# Designing a minibinder against a bacterial sulfur relay protein

The target is a bacterial sulfur relay protein of the TusE/DsrC/DsvC family. Its binding site combines short helices with loops that expose their backbone.

Target sequence: MPTLEHNGSSFEVDEDGFLLKGDDFNADWVDYVKGVEGISEMTDEHQKVIDALQEYYKKNGIAPMVRILSKTTGFPLKRIYELFPSGPGKGACKMAGLPKPTGCV

Starting binder, 75 residues: SGDALVDFVLKIFKEIKKILDKIIEKILKDFRKKHGGDKEGEKRLKRIIRAIQYKVDDIKEDIMVEVMKIAKALN

Folding the sequences together gives this model.
């Protein structure tokens, strides 16, 4: 049963912990993933990555490949991995409430 | 140092990307030369290429997660 609760919110997740219903995305989801990722403090840099991912997904129907994310945010790849310990796909896309990137469109 | 390890792995990934891009360019060029006018076939080929590129990113991500753990331990 892939349902989890955090701060009074309930979320349906897939077997890898990705949010199944994008409309359920909220601040409690971000806080949940922050804890799972071991991120001590959300910064403007973290938020910039999340915003870029959500904006790109809204336009294109798929999350960007990491090189595009790096170019869009202006952050080098190394910095993105420092910000999200599980990486841009399994960390940042998950936190952004997006499906796991697969390239199937 | 941990930073040097991360920089080394990212440099390897950059070189691999250059090689992969050249192979993709050659495959597309060869397809168009042999099968010019087959628009549906080219669309299918491009979808396969895109899926491969995303899978390569997924593999790089898994590697980088482990590399960052090792680098942290070395720092």
């Amino acid at each position: 049963m892939p349902t989890l609760e955090h701060n009074g919110s309930s979320f349906e997740v897939d077997e890898d912990g990705f949010l199944l219903k994008g409309d359920d995305f909220n601040a409690d989801w971000v806080d949940y993933v922050k804890g799972v990722e071991g991120i001590s403090e959300m910064t403007d840099e973290h938020q910039k990555v999340i915003d870029a991912l959500q904006e790109y997904y809204k336009k294109n129907g798929i999350a960007p490949m990491v090189r595009i994310l790096s170019k869009t945010t202006g952050f080098p790849l190394k910095r993105i991995y420092e910000l999200f310990p599980s990486g841009p796909g399994k960390g940042a896309c998950k936190m952004a409430g997006l499906p796991k990137p697969t390239g199937c469109v | 140092s941990g930073d040097a390890l991360v920089d080394f792995v990212l440099k390897i990934f950059k070189e691999i990307k250059k090689i992969l891009d050249k192979i993709i360019e050659k495959i597309l060029k060869d397809f168009r030369k042999k099968h010019g006018g087959d628009k549906e076939g080219e669309k299918r080929l491009k979808r396969i290429i895109r899926a491969i590129q995303y899978k390569v990113d997924d593999i790089k991500e898994d590697i980088m997660v482990e590399v960052m753990k090792i680098a942290k331990a070395l720092n």

The site includes the target's I62–M65, P85–G87 and P101–G103 loops, the aromatic Y81, and the positively charged R67, K78 and K90. The binder's second helix makes most of the initial contacts, while its first helix reaches the target's K78 and R67.

All structures and outcomes here are computed predictions, untested by experiment. Each variant is compared with the reference, the best design so far, and changes always refer to the binder.

1. D57S+K60A is predicted to strengthen binding and becomes the reference. Binder D57 hydrogen-bonds to the backbone of target V66, whereas S57 rests against target T102. Position 60 only grazes the target with either side chain. The binder shifts, and its D7 switches salt-bridge partners from target K78 to R67. Removing a lysine near a positive site may help, but this pair cannot separate the two changes.

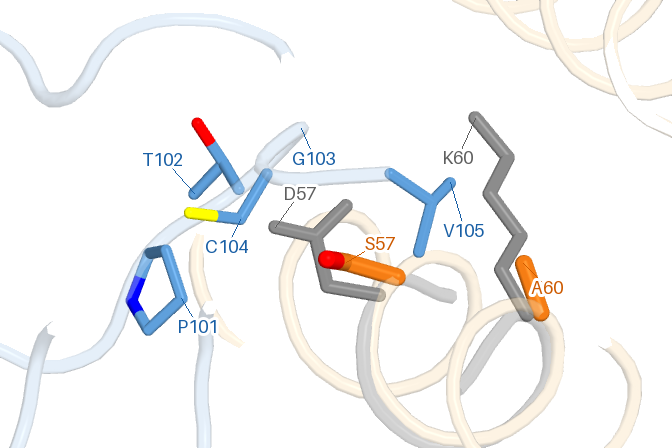
D57S+K60A near target P101–V105, with the old binder overlaid on the new pose, old side chains in gray, new ones in orange and target residues in blue. These views use one predicted model apiece and draw its polar contacts as dashes; only those that persist from model to model count as bonds in the text.

2. V65A+N75S is predicted to be very harmful and is discarded. Binder V65 lies against target Y81 and S86, while alanine only brushes that patch. Binder S57 and E61 also lose their packing against target T102 and K90, respectively. Position 75 has no lasting contact either way, so the smaller side chain at 65 is the likelier cause.

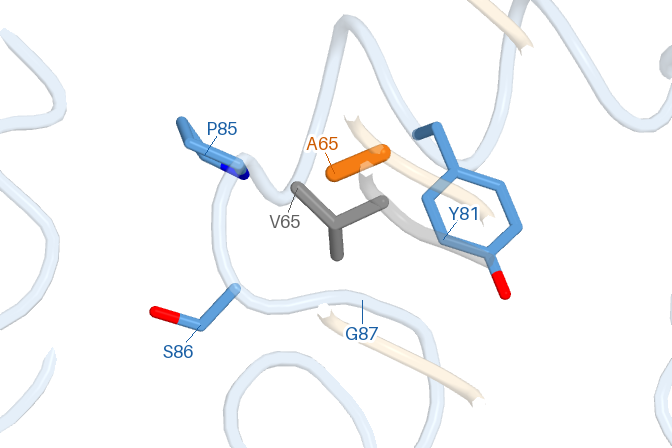
V65A beside target Y81, P85, S86 and G87.

3. S57D is predicted to be advantageous, giving a new reference. The restored aspartate leaves target T102 to nestle against V66 and hydrogen-bond to its backbone. The pose shifts again: binder V6 and L10 meet target K78, and binder D7 regains its salt bridge there. Aspartate therefore seems to seat the binder better than serine. Only K60A now distinguishes the reference from the start, which points to that change as the useful part of variant 1.

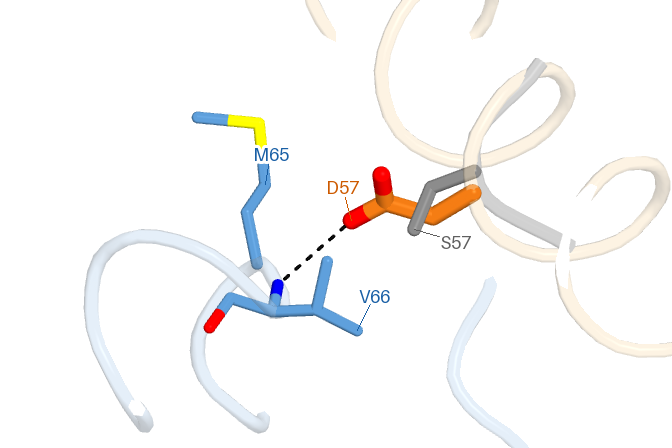
S57D with target M65 and V66, the old binder overlaid on the new pose.

4. D21A is predicted to weaken binding, so D21 stays. Its salt bridge with target R67 disappears, and alanine offers no contact in return. Binder Y54 also loses touch with target P64. This single change suggests that the charge pair helps hold the first helix against the site.

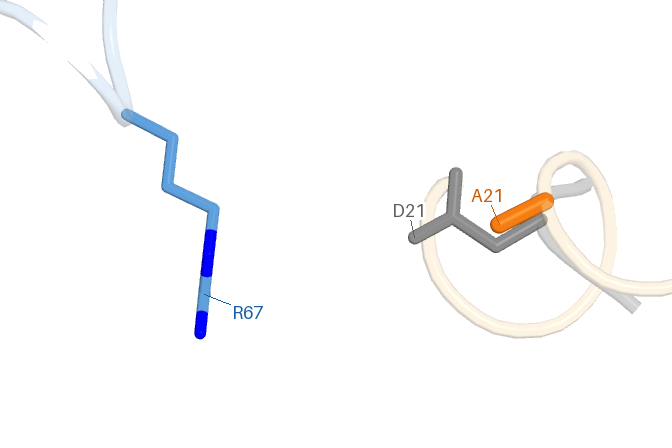
D21A and target R67.

5. E25D+K29A+K43R+A60Q is predicted to be harmless, but brings no gain and is not kept. Binder positions 25, 29 and 43 make no persistent contact before or after. A60 skims target Y81, and the longer glutamine also reaches V66 and L77, apparently too lightly to matter here.

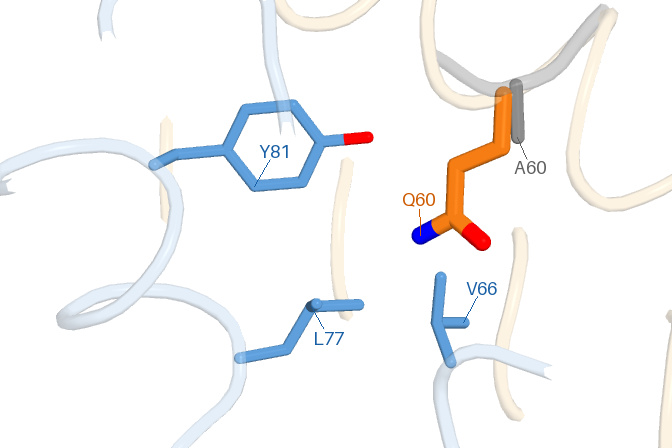
A60Q near target V66, L77 and Y81.

6. V6E+D62P is predicted to be damaging, and the reference stands. Binder E6 keeps valine's packing against target K78 and adds a salt bridge, but sits near the like-charged target E82. Proline removes the salt bridge from position 62 to target K90. Binder D58 loses its own bridge to that lysine, and binder Y54 parts from target P101 and T102. Proline may distort the helix, although either change could contribute.

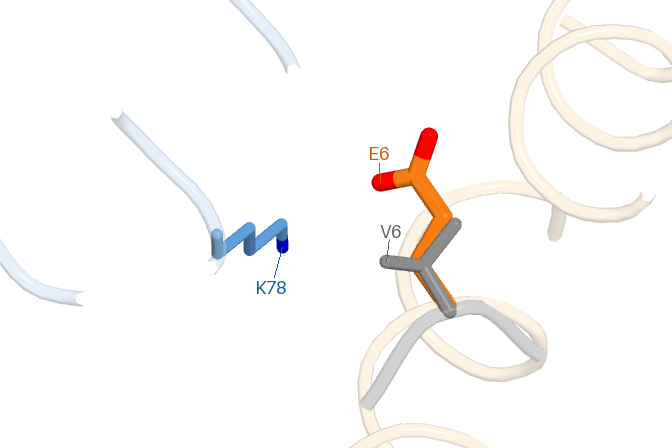
V6E beside target K78.

7. D7F+R50T+A60L+M64V is predicted to weaken binding and is dropped. Binder F7 cannot replace the aspartate's salt bridge to target K78, and T50 loses the arginine's hydrogen bond to the backbone of target G103. Position 60 still grazes target Y81, and position 64 still presses against it. The lost polar contacts are plausible causes, as is binder K17 approaching the positive target R67.

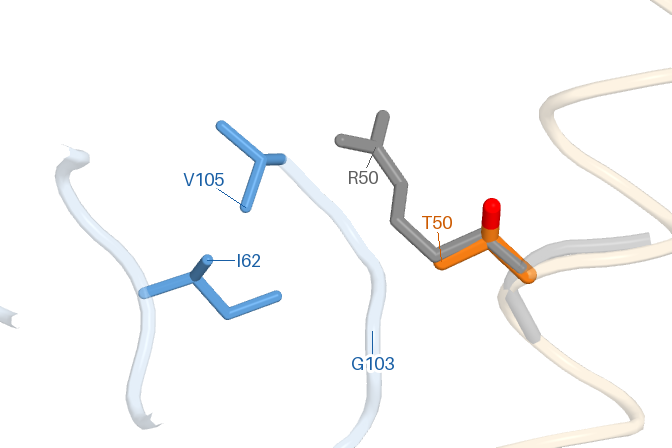
R50T with target I62, G103 and V105.

8. For L10A+D21K+D57T+A60G, the predicted effect is severely damaging, and none is retained. Binder A10 gives up leucine's packing against target L77 and K78, while K21 loses the salt bridge to target R67. T57 hydrogen-bonds to the backbone of target T102 instead of V66, and position 60 remains marginal. The binder shifts, separating its V6 and D7 from target K78. As in variant 1, replacing D57 accompanies a move toward target T102, though here several losses coincide.

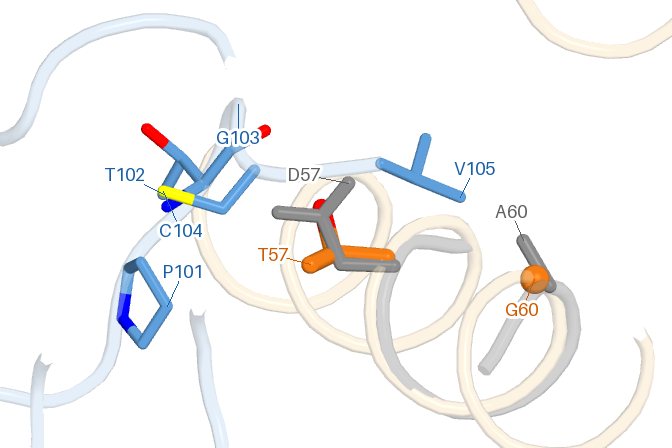
D57T+A60G near target P101–V105, with the old binder superimposed on the new pose.

9. V6Q+D21T+Q53M+E61L is predicted to weaken binding greatly and is set aside. No reliable pose emerges, so only the old contacts offer clues. Binder V6, D21 and Q53 engage target K78, R67 and M65, respectively. Binder E61 hydrogen-bonds to the backbone of target G89 and K90 and pairs with the charge of K90. Leucine can do neither, making E61L a strong suspect alongside the loss of D21.

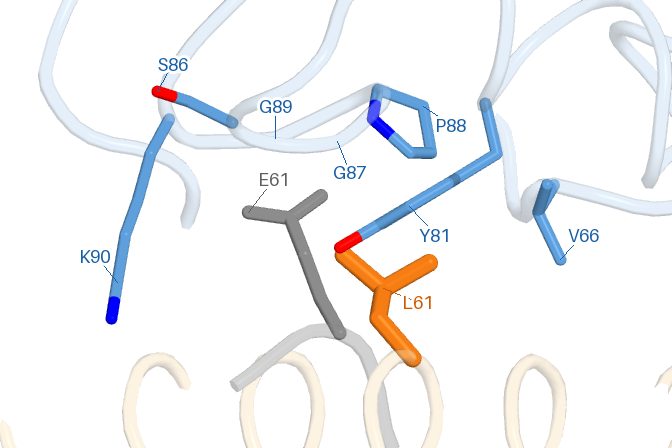
E61L with target V66, Y81 and S86–K90.

10. R50L+D58A+E61R+D62L is predicted to be highly harmful, leaving the reference in place. All the binder's salt bridges to target K90 vanish. R61 lies against target P88 without glutamate's backbone hydrogen bonds, and L50 loses the hydrogen bond to target G103. Binder D21 also separates from target R67. Replacing an acidic cluster with a positive charge probably suits this region poorly, but no single change can be blamed.

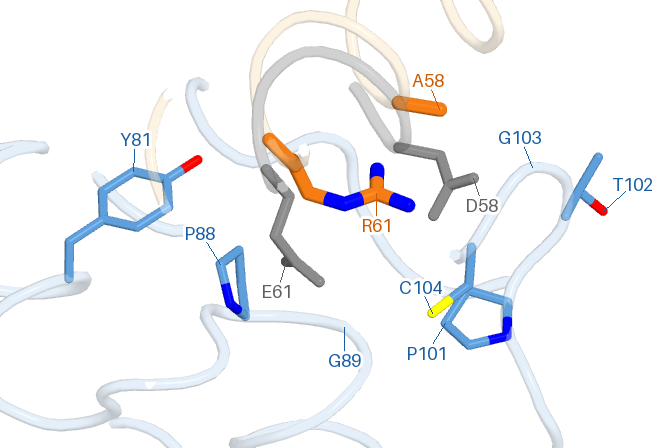
E61R+D58A with target Y81, P88, G89 and P101–C104.

11. M68W is predicted to be tolerated, without a gain that would carry it forward. Methionine touches both Y81 and E82 on the target, whereas tryptophan keeps only E82. There seems to be room for a large ring here, but no reward for it.

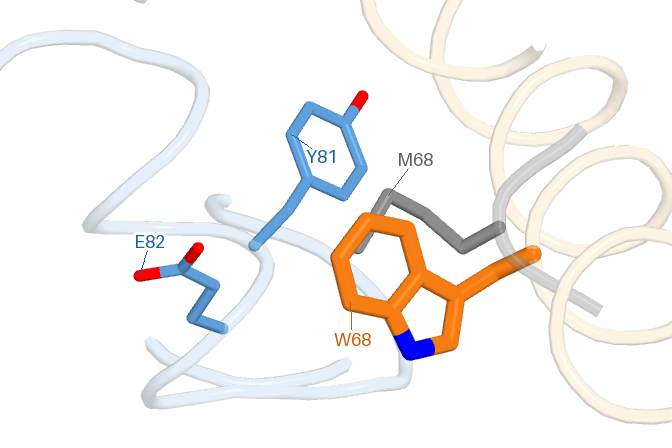
M68W beside target Y81 and E82.

12. With V6T+A51E, predicted binding is about the same, and the reference is unchanged. Threonine, similar in shape to valine, preserves the packing against target K78. Binder A51 hardly reaches target T102, while E51 settles against target C104. An added contact need not improve a design.

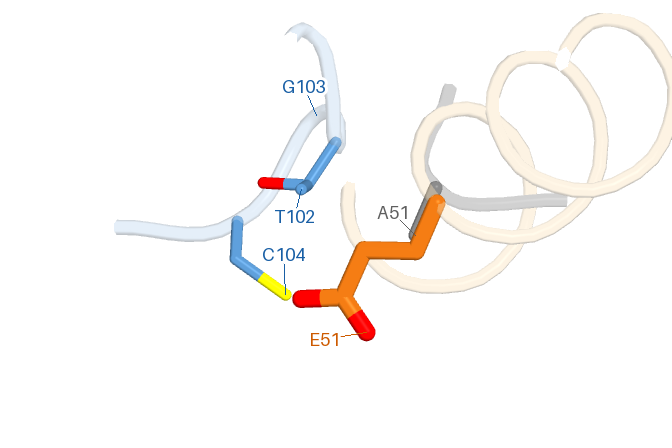
A51E near target T102, G103 and C104.

13. Y54G is predicted to be very damaging, so the tyrosine remains. It spans the target's I62–M65 and P101–G103 loops and hydrogen-bonds to the backbone of A63. Glycine leaves only a faint touch on target G103, and binder D57 loses its hydrogen bond to target V66. The ring appears to be a central anchor, and glycine's flexibility may also loosen the helix.

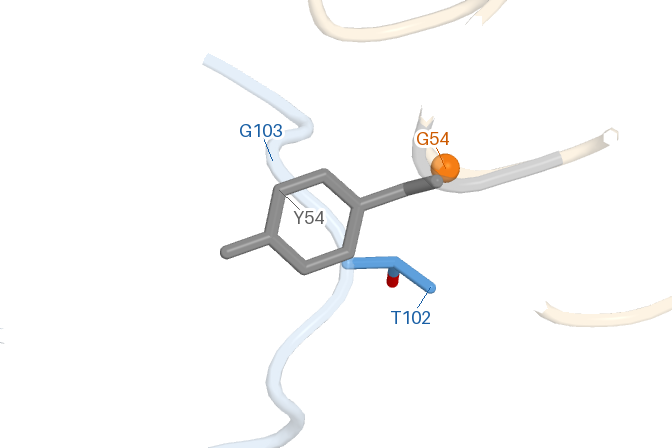
Y54G with target T102 and G103, the old binder overlaid on the new pose.

14. K11N+G36P+E40K+A73L is predicted to be harmless and, offering no advantage, is not adopted. None of these binder positions holds a steady contact before or after. That probably explains why even a charge reversal and a loop proline pass with little effect.

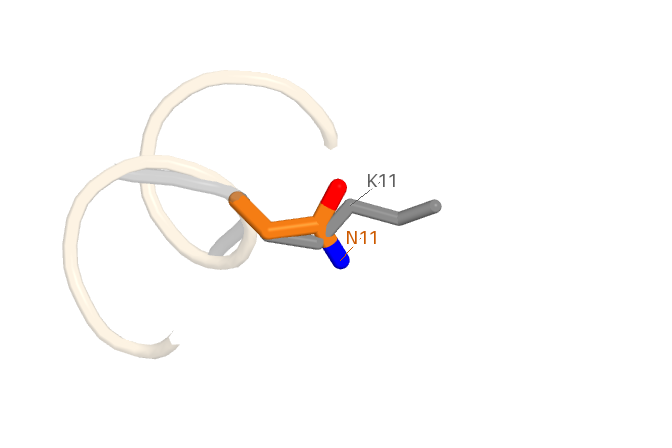
K11N, with no target residue near enough to draw.

15. K29A+A51S+A60Q+E66P is predicted to be helpful and becomes the reference. Binder positions 29 and 66 stay out of regular contact, position 51 still skims target T102, and Q60 extends a light touch on target Y81 to V66 and L77. These contacts do not explain the gain. K29A and A60Q also appear in the neutral variant 5, but with different partners, so no change is isolated.

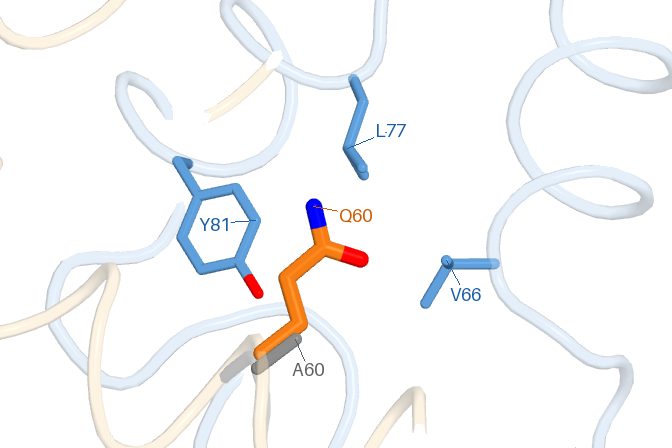
A60Q alongside target V66, L77 and Y81.

16. S51Q is predicted to be neutral, and serine is kept. Glutamine trades a slight contact with target T102 for packing against G103 and C104. As with glutamate in variant 12, reaching farther along this loop seems to add little.

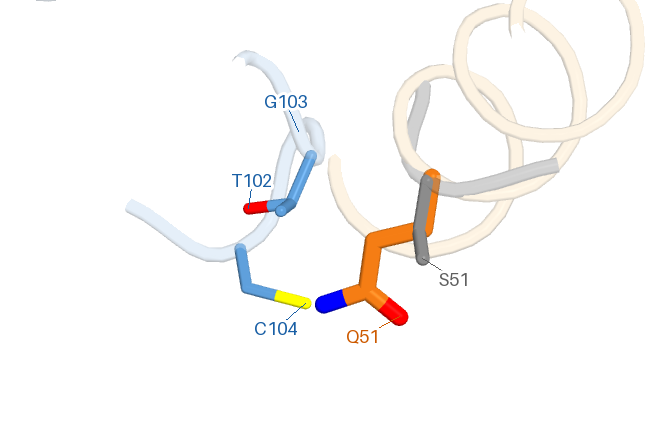
S51Q near target T102, G103 and C104.

The best design overall is variant 15, which is predicted to bind much more strongly than the starting binder and differs from it by K29A+A51S+K60Q+E66P.

Final sequence: SGDALVDFVLKIFKEIKKILDKIIEKILADFRKKHGGDKEGEKRLKRIIRSIQYKVDDIQEDIMVPVMKIAKALN

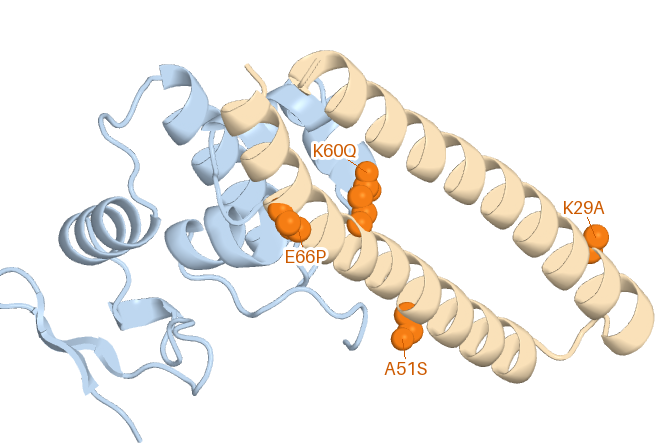
The final complex, with the target in pale blue, the binder in pale orange and side chains that differ from the start as orange spheres.

For this target, the predictions favor a binder whose second helix carries a tyrosine at 54 to span two target loops and an aspartate at 57 to meet the backbone of target V66. They also favor a glutamate at 61 against the backbone of target G89 and K90, with acids at 58 and 62 sharing that lysine, although this evidence comes from combined changes. Hydrophobic side chains at binder positions 64, 65 and 68 cover the region around target Y81 and S86. On the first helix, the preferred arrangement pairs binder D21 with target R67 and surrounds target K78 with acids at 3 and 7 and packing side chains at 6 and 10.

Binder positions 51 and 68, and most of those tried away from the interface, leave room for variation, while position 60 fares better in designs with alanine or glutamine than with lysine. The predictions argue against removing the Y54 ring or the acids that face the target's positive residues and, less certainly, against shrinking V65 or placing positive side chains opposite this already positive site.